# A nanobody against an actinomycete stress protein

The starting design was a 126-residue nanobody that laid its CDR3 loop along a strand of the target, while CDR1 and CDR2 rested against a helical surface nearby. The target was a stress protein from Actinomycetes, possibly just one domain of it. All structures and binding effects described here were computed, not measured.

Target sequence: MIRNVVVGRVREGVPAEAIERGLQALRDLTVDGVDFRLVAGLDLGLREGGASFAITGDFVDEDAYRTYDLDAEHNRIRAEMFAPISEIILRVQFRLPD

Starting nanobody: QVQLVESGGGLVQAGGSLRLSCAASGRTFSIDGYGWFRQAQGKEREFVATINVGTGVTYYTNSVKGRFTISRDDATNTVYLQMNSLKPEDTAIYYCAAAEVEIYLDNPPPSLYAYWGQGTQVTVSS

Computed backbone of the complex, before any changes:
Amino acid sequence: MIRNVVVGRVREGVPAEAIERGLQALRDLTVDGVDFRLVAGLDLGLREGGASFAITGDFVDEDAYRTYDLDAEHNRIRAEMFAPISEIILRVQFRLPD
Amino acid sequence: QVQLVESGGGLVQAGGSLRLSCAASGRTFSIDGYGWFRQAQGKEREFVATINVGTGVTYYTNSVKGRFTISRDDATNTVYLQMNSLKPEDTAIYYCAAAEVEIYLDNPPPSLYAYWGQGTQVTVSS
């Protein structure tokens, strides 16, 4: 089991609603042949100067993650809803304990 | 491991054009963006252009906007920098770079790029 973690920071002045539209599009996304659990949310503002949102996805293996990452609708959502509002997006994948 | 190899540098007269190429090989799956940086003699390395792999979004430093175009051929995993209307101020070593983060900044620091080529010299004579 692999957990993908995405952390992004948006440009100054971007309203929370624009971020939430992108997160909801990802929550609604399905990818044929790939089962995954996606959780996403806005930063709570508990610390200054941090990120704006986070996304987690759990995948059975690297091939499942790779199929999700290369999916055309997934990448359309990235291009149309996240790229116009974002400054930087970081990703990390790590193994979950059995 | 990702390897980057630049080519296409050389000597050109002011007003001329060059096309730089950067061939990427190895574990390129993890690369979210490619960029070009340049370093003139006695100066720090500076950002030129970047392209995001998945989205295709590009950014350019102000001094090259309208003259330089970054592009990527997905089939050959090659990144290009088309340089038109070259000026003597464009003389530098040009480096290809690759990042494992999505960068939408218009002046990203070199530290965001994990992999670097050895560079190709571009010399623009007056």
């Amino acid at each position: 089991m692999i957990r993908n973690v995405v952390v992004g920071r948006v440009r100054e002045g971007v309203p929370a609603e624009a971020i939430e539209r992108g997160l909801q599009a990802l929550r609604d996304l399905t990818v044929d042949g790939v089962d995954f659990r996606l959780v996403a949310g806005l930063d709570l503002g508990l610390r200054e100067g941090g990120a704006s949102f986070a996304i987690t996805g759990d995948f059975v293996d690297e091939d499942a993650y790779r199929t999700y990452d290369l999916d055309a609708e997934h990448n359309r959502i990235r291009a149309e809803m996240f790229a116009p509002i974002s400054e930087i997006i970081l990703r990390v994948q790590f193994r979950l304990p059995d | 491991q990702v390897q980057l190899v630049e080519s296409g540098g050389g000597l050109v007269q002011a007003g001329g054009s060059l096309r730089l190429s950067c061939a990427a090989s190895g574990r390129t799956f993890s690369i979210d963006g490619y960029g070009w940086f340049r370093q003139a003699q006695g100066k720090e390395r500076e950002f030129v252009a970047t392209i995001n792999v998945g989205t295709g979004v590009t950014y350019y430093t102000n001094s090259v906007k309208g003259r330089f175009t970054i592009s990527r051929d997905d089939a050959t995993n090659t990144v290009y920098l088309q340089m038109n209307s070259l000026k003597p101020e464009d003389t530098a070593i040009y480096y290809c770079a690759a990042a494992e983060v999505e960068i939408y900044l218009d002046n990203p620091p070199p530290s965001l790029y994990a992999y670097w080529g050895q560079g190709t010299q571009v010399t623009v004579s007056s």

Numbering runs sequentially along each chain, without an antibody scheme. In CDR3, the binder's E102 and Y104 made backbone hydrogen bonds to the target's I89 and E87, and E102 formed salt bridges with the target's R78 and R91. The binder's V101, L105 and L112 lay against the strand, with F29 and T55 on the helical side.

## The CDR3 strand and its neighbours

With E102F engineered into the binder, the target was predicted to find it a looser partner. Phenylalanine could not supply the glutamate's salt bridges to the target's R78 and R91, and the variant had no reliable pose. Those arginines probably needed a negative charge nearby.

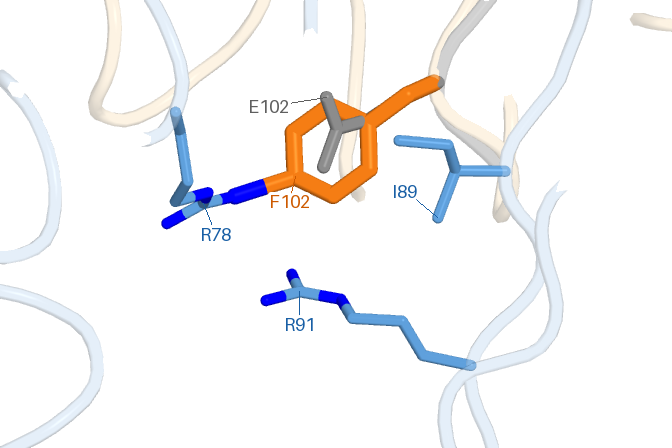
E102F near the target's R78, I89 and R91, with the old side chain in gray, the new one in orange and target residues in blue. Throughout, dashed lines are the polar contacts of just the one model drawn; the text goes by what most predictions agree on, which may be fewer bonds.

Against the best design so far, V101L was predicted to make a better binder. Both side chains rested on the target's L90, but the longer leucine may have covered that hydrophobic surface more fully. The mutation was kept.

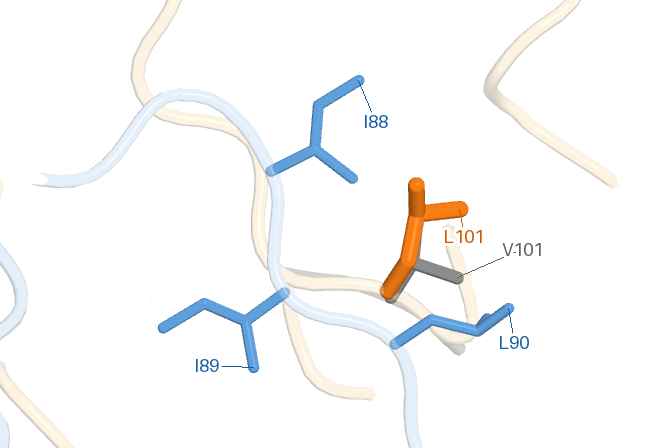
V101L beside the target's I88, I89 and L90.

For T55W with E102I, the affinity forecast was a steep decline. In CDR2, T55 had sat against the target's helical R78 and A79, where tryptophan might be too bulky, while isoleucine removed the charge at 102. The complex could not be placed with certainty, and either mutation might have been responsible.

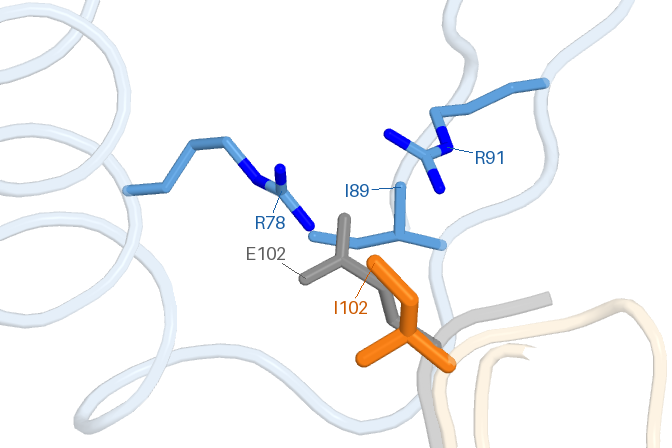
E102I with the target's R78, I89 and R91.

When E100I and Y104K came together, predicted binding suffered badly. The binder's E100 had no lasting target contact, but Y104 had lain across the target's A83, S86 and E87, with a hydrogen bond involving R11. No dependable pose emerged. Losing the broad aromatic ring was the likelier cause, though it was not tested alone.

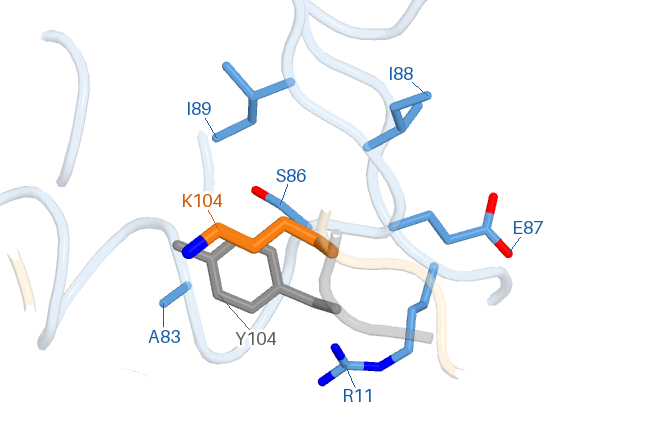
Y104K among the target's R11, A83, S86, E87, I88 and I89.

The F29L and L105D variant's affinity was estimated to be much lower than that of the best design so far. F29 in CDR1 had leaned on the target's R66, and L105 on E87 and I88. The new pose was unresolved, but putting aspartate beside an acid and a hydrophobic residue could plausibly have hurt.

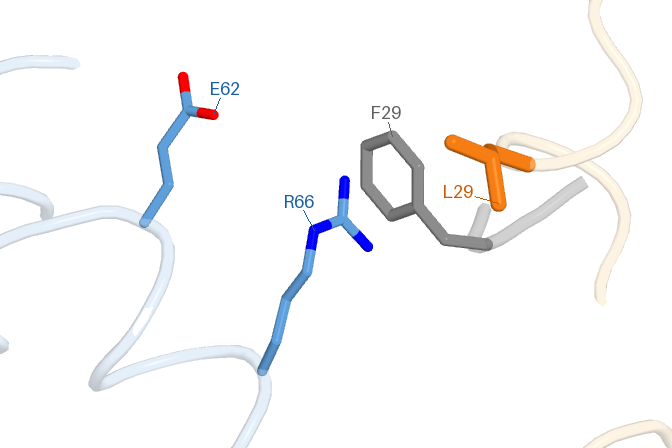
F29L near the target's E62 and R66.

## Around the target's R78 and R91

Introducing E102D and A114S greatly increased predicted affinity. Aspartate retained the salt bridges to the target's R78 and R91, along with the backbone bond and packing at I89. Position 114 in CDR3 made no sustained contact before or after. A shorter, less flexible acid may have suited the site, although the contacts did not reveal which mutation helped. Both were carried forward.

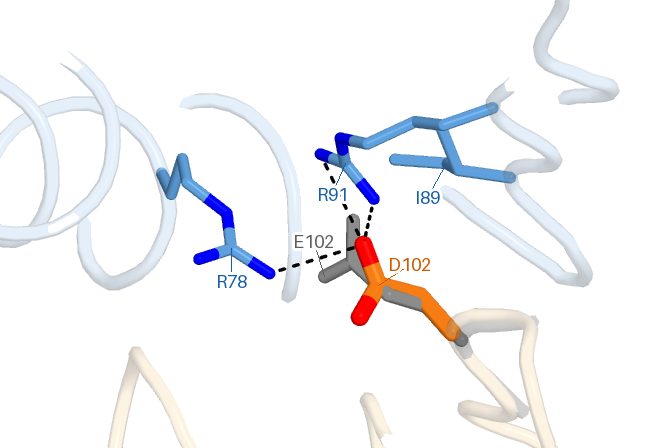
E102D with the target's R78, I89 and R91.

Given D32N and L112I, the binder was expected to be a far looser partner. D32 in CDR1 had only grazed the target's R78 and R91, and asparagine grazed just R91. Either residue at 112 merely brushed the target's I88. Elsewhere, the binder's V57 gained contact with A79 and A83, and its Y59 bonded to the A83 backbone. These contacts did not explain the drop, though losing a charge near the arginines may have contributed.

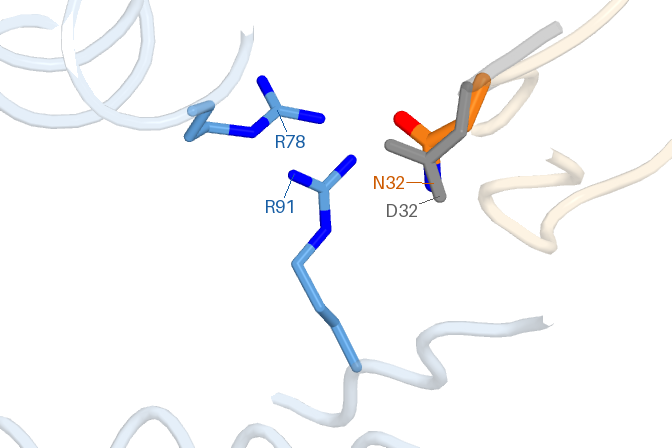
D32N near the target's R78 and R91.

F29Q with D102E was predicted to leave a poorer binder than the best design so far. Phenylalanine had nestled against the target's Y65 and R66, whereas glutamine hardly reached R66. Glutamate preserved the contacts at 102, so either the lost packing or the longer acid could have mattered.

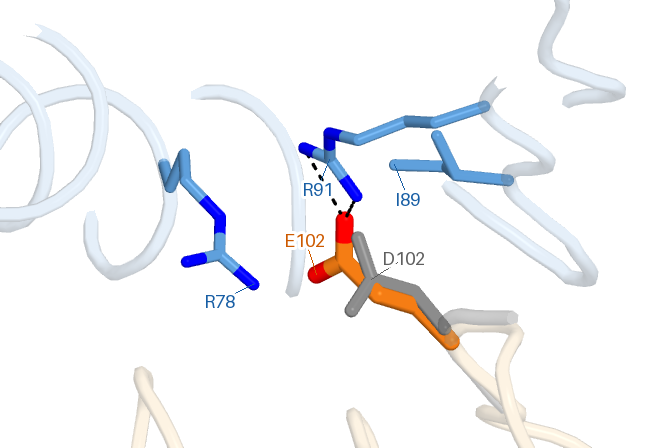
D102E with the target's R78, I89 and R91.

The computed verdict on I103F plus Y104H was a sharp fall in affinity. The binder's I103 had only skimmed the target's E87, while Y104 had covered A83, S86 and E87. The variant found no convincing pose. Histidine's smaller, more polar ring may have been a poor substitute, or phenylalanine may have crowded the loop.

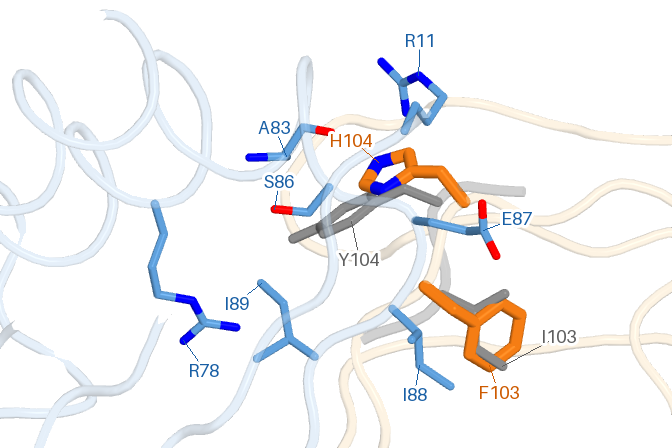
I103F and Y104H near the target's R11, R78, A83, S86, E87, I88 and I89.

With G54P and D102N, modelled binding suffered heavily. Asparagine held on to the target's I89, but both salt bridges gave way to a hydrogen bond with R91. In CDR2, glycine had lightly touched the target's N75 and R78, and proline only R78. The missing charge and a stiffer backbone were both plausible costs.

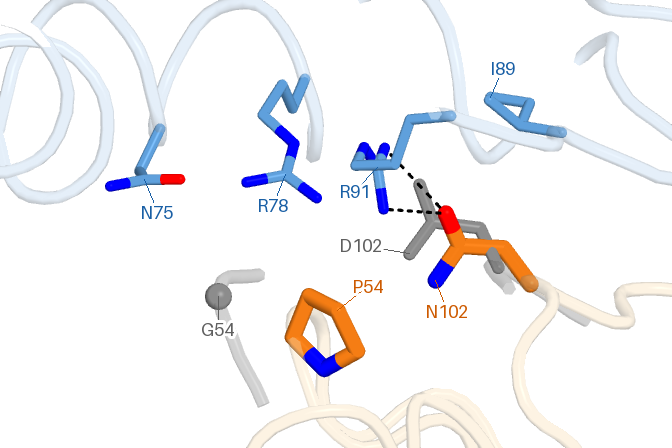
G54P and D102N near the target's N75, R78, I89 and R91.

## CDR1, CDR2 and the adjoining CDR3 contacts

The affinity of the F29M and Y59D variant was estimated to be far above that of the best design so far. Methionine stayed against the target's R66 but gave up Y65. In CDR2, aspartate lost tyrosine's hydrogen bond to the target's R11 and found no regular partner, while the binder's V57 settled onto A79. That new packing may have helped, but the contacts did not clearly account for the gain. Both mutations were kept.

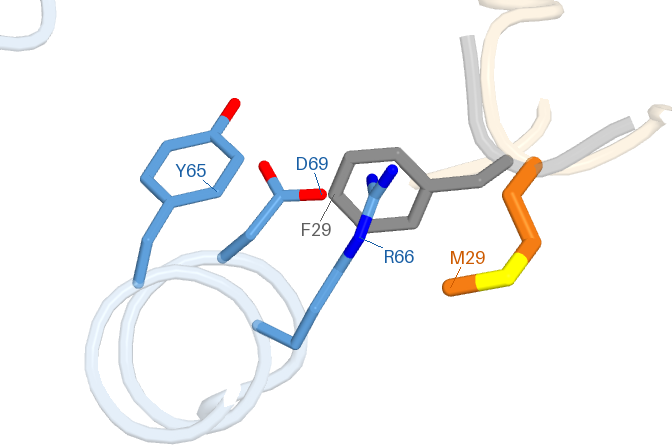
F29M beside the target's Y65, R66 and D69.

Introducing V57P and Y104N drastically reduced predicted affinity. The pair replaced both the valine on the target's A79 and the tyrosine over A83, S86 and E87, and left the pose uncertain. As with lysine and histidine, the result was consistent with a need for tyrosine's broad surface at 104, though proline could also have distorted CDR2.

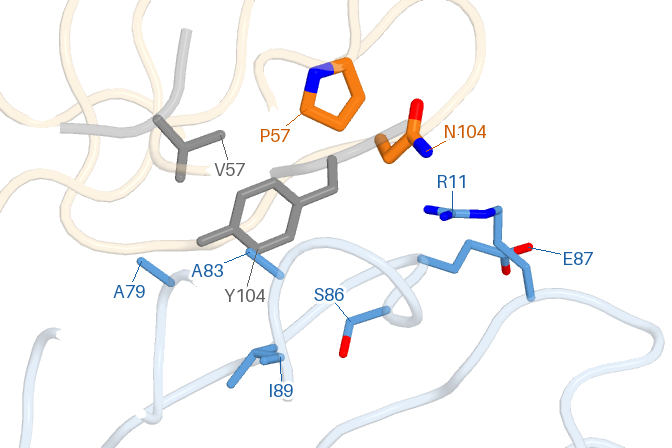
V57P and Y104N near the target's R11, A79, A83, S86, E87 and I89.

Carrying M29Y and D102S, the binder was predicted to hold the target much more loosely. Tyrosine made only glancing contact with the target's R66. Serine kept the I89 contacts and hydrogen-bonded to R91, but lost both salt bridges. The binder's D32 formed one with R91 instead, apparently without making up the difference.

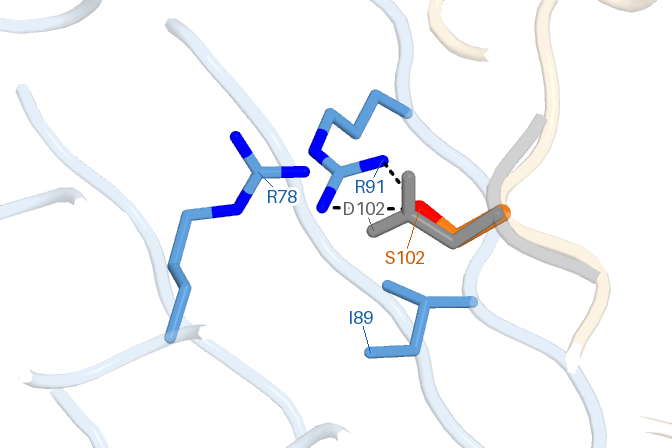
D102S with the target's R78, I89 and R91.

V57A was predicted to leave a far poorer binder than the best design so far. Valine had reached the target's A79, and alanine no longer did so consistently. Because this mutation came alone, it was good evidence that the small hydrophobic contact mattered.

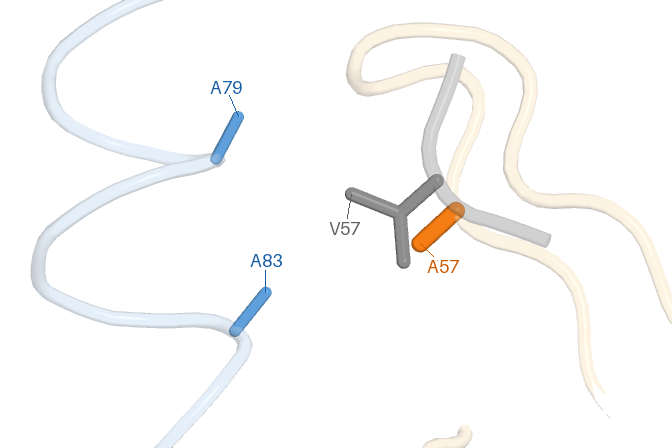
V57A opposite the target's A79 and A83.

For M29D with D102E, the calculation gave a large decline in affinity. Aspartate remained against the target's R66 and added a salt bridge to it, while glutamate maintained the contacts at 102. The contacts alone did not explain the loss. The longer acid at 102 or the cost of shedding water from a charge at 29 might have outweighed the new bridge.

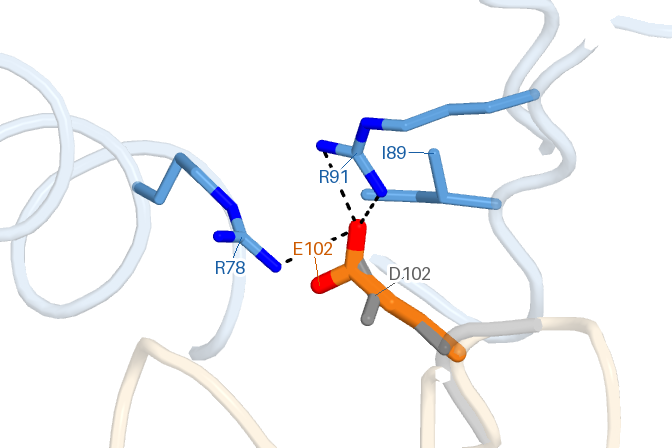
D102E alongside the target's R78, I89 and R91.

Under G54R and D102N, predicted binding deteriorated severely. The new arginine reached the target's L70 and formed a salt bridge with D69, but it also put positive charge close to R78. Asparagine retained only the I89 contacts, and the binder's D32 again paired with R91. Adding a like charge near R78 while removing its acidic partner was probably costly.

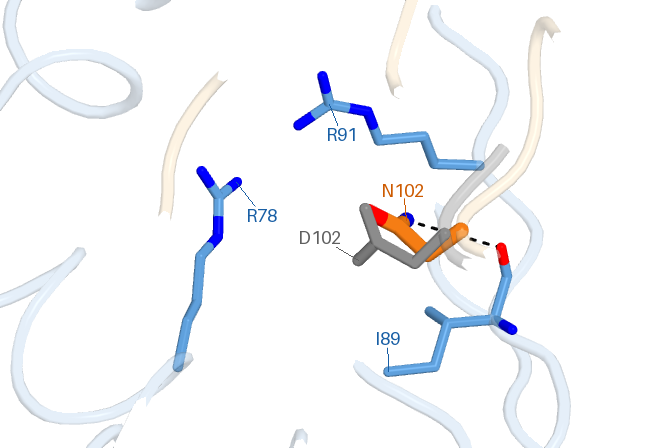
D102N with the target's R78, I89 and R91.

## The whole interface

The best design overall carried F29M, Y59D, V101L, E102D and A114S. It was predicted to bind far better than the starting nanobody, with a confidently modelled interface.

Final nanobody: QVQLVESGGGLVQAGGSLRLSCAASGRTMSIDGYGWFRQAQGKEREFVATINVGTGVTDYTNSVKGRFTISRDDATNTVYLQMNSLKPEDTAIYYCAAAELDIYLDNPPPSLYSYWGQGTQVTVSS

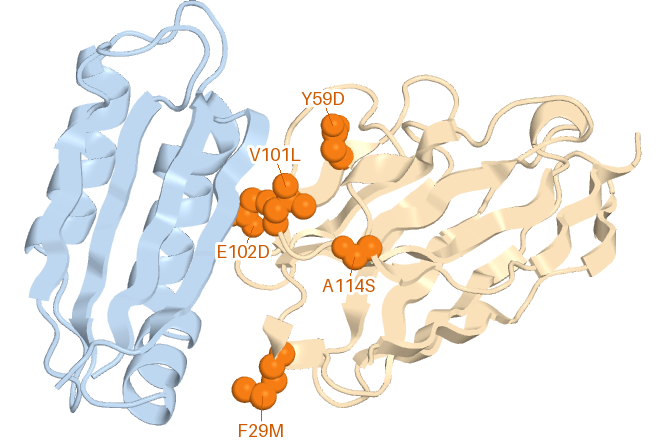
The final complex, with the target in pale blue, the binder in pale orange and side chains that differ from the start as orange spheres.

## What this target wants

The predictions favor a CDR3 that pairs its backbone with the target's strand at E87 and I89 and presents an acid at binder position 102 to R78 and R91. Aspartate was the preferred choice, although it was never compared with glutamate in isolation.

Around that acid, they favor leucine at binder position 101 against the target's L90, tyrosine at 104 over A83, S86 and E87, and leucine at 105 beside E87 and I88. On the helical side, they favor valine at 57 on the target's A79, threonine at 55 by R78 and A79, and methionine at 29 against R66. Only the preferences at 57 and 101, and that for an acid over phenylalanine at 102, rested on single mutations.

The predictions argue against neutralizing position 102 or trimming 57 to alanine. More tentatively, they discourage replacing Y104, putting an acid at 105, or adding proline, bulk or positive charge to CDR2 near the target's R78 and A79. An extra salt bridge at 29 or 54 was not enough to make a variant a better predicted binder.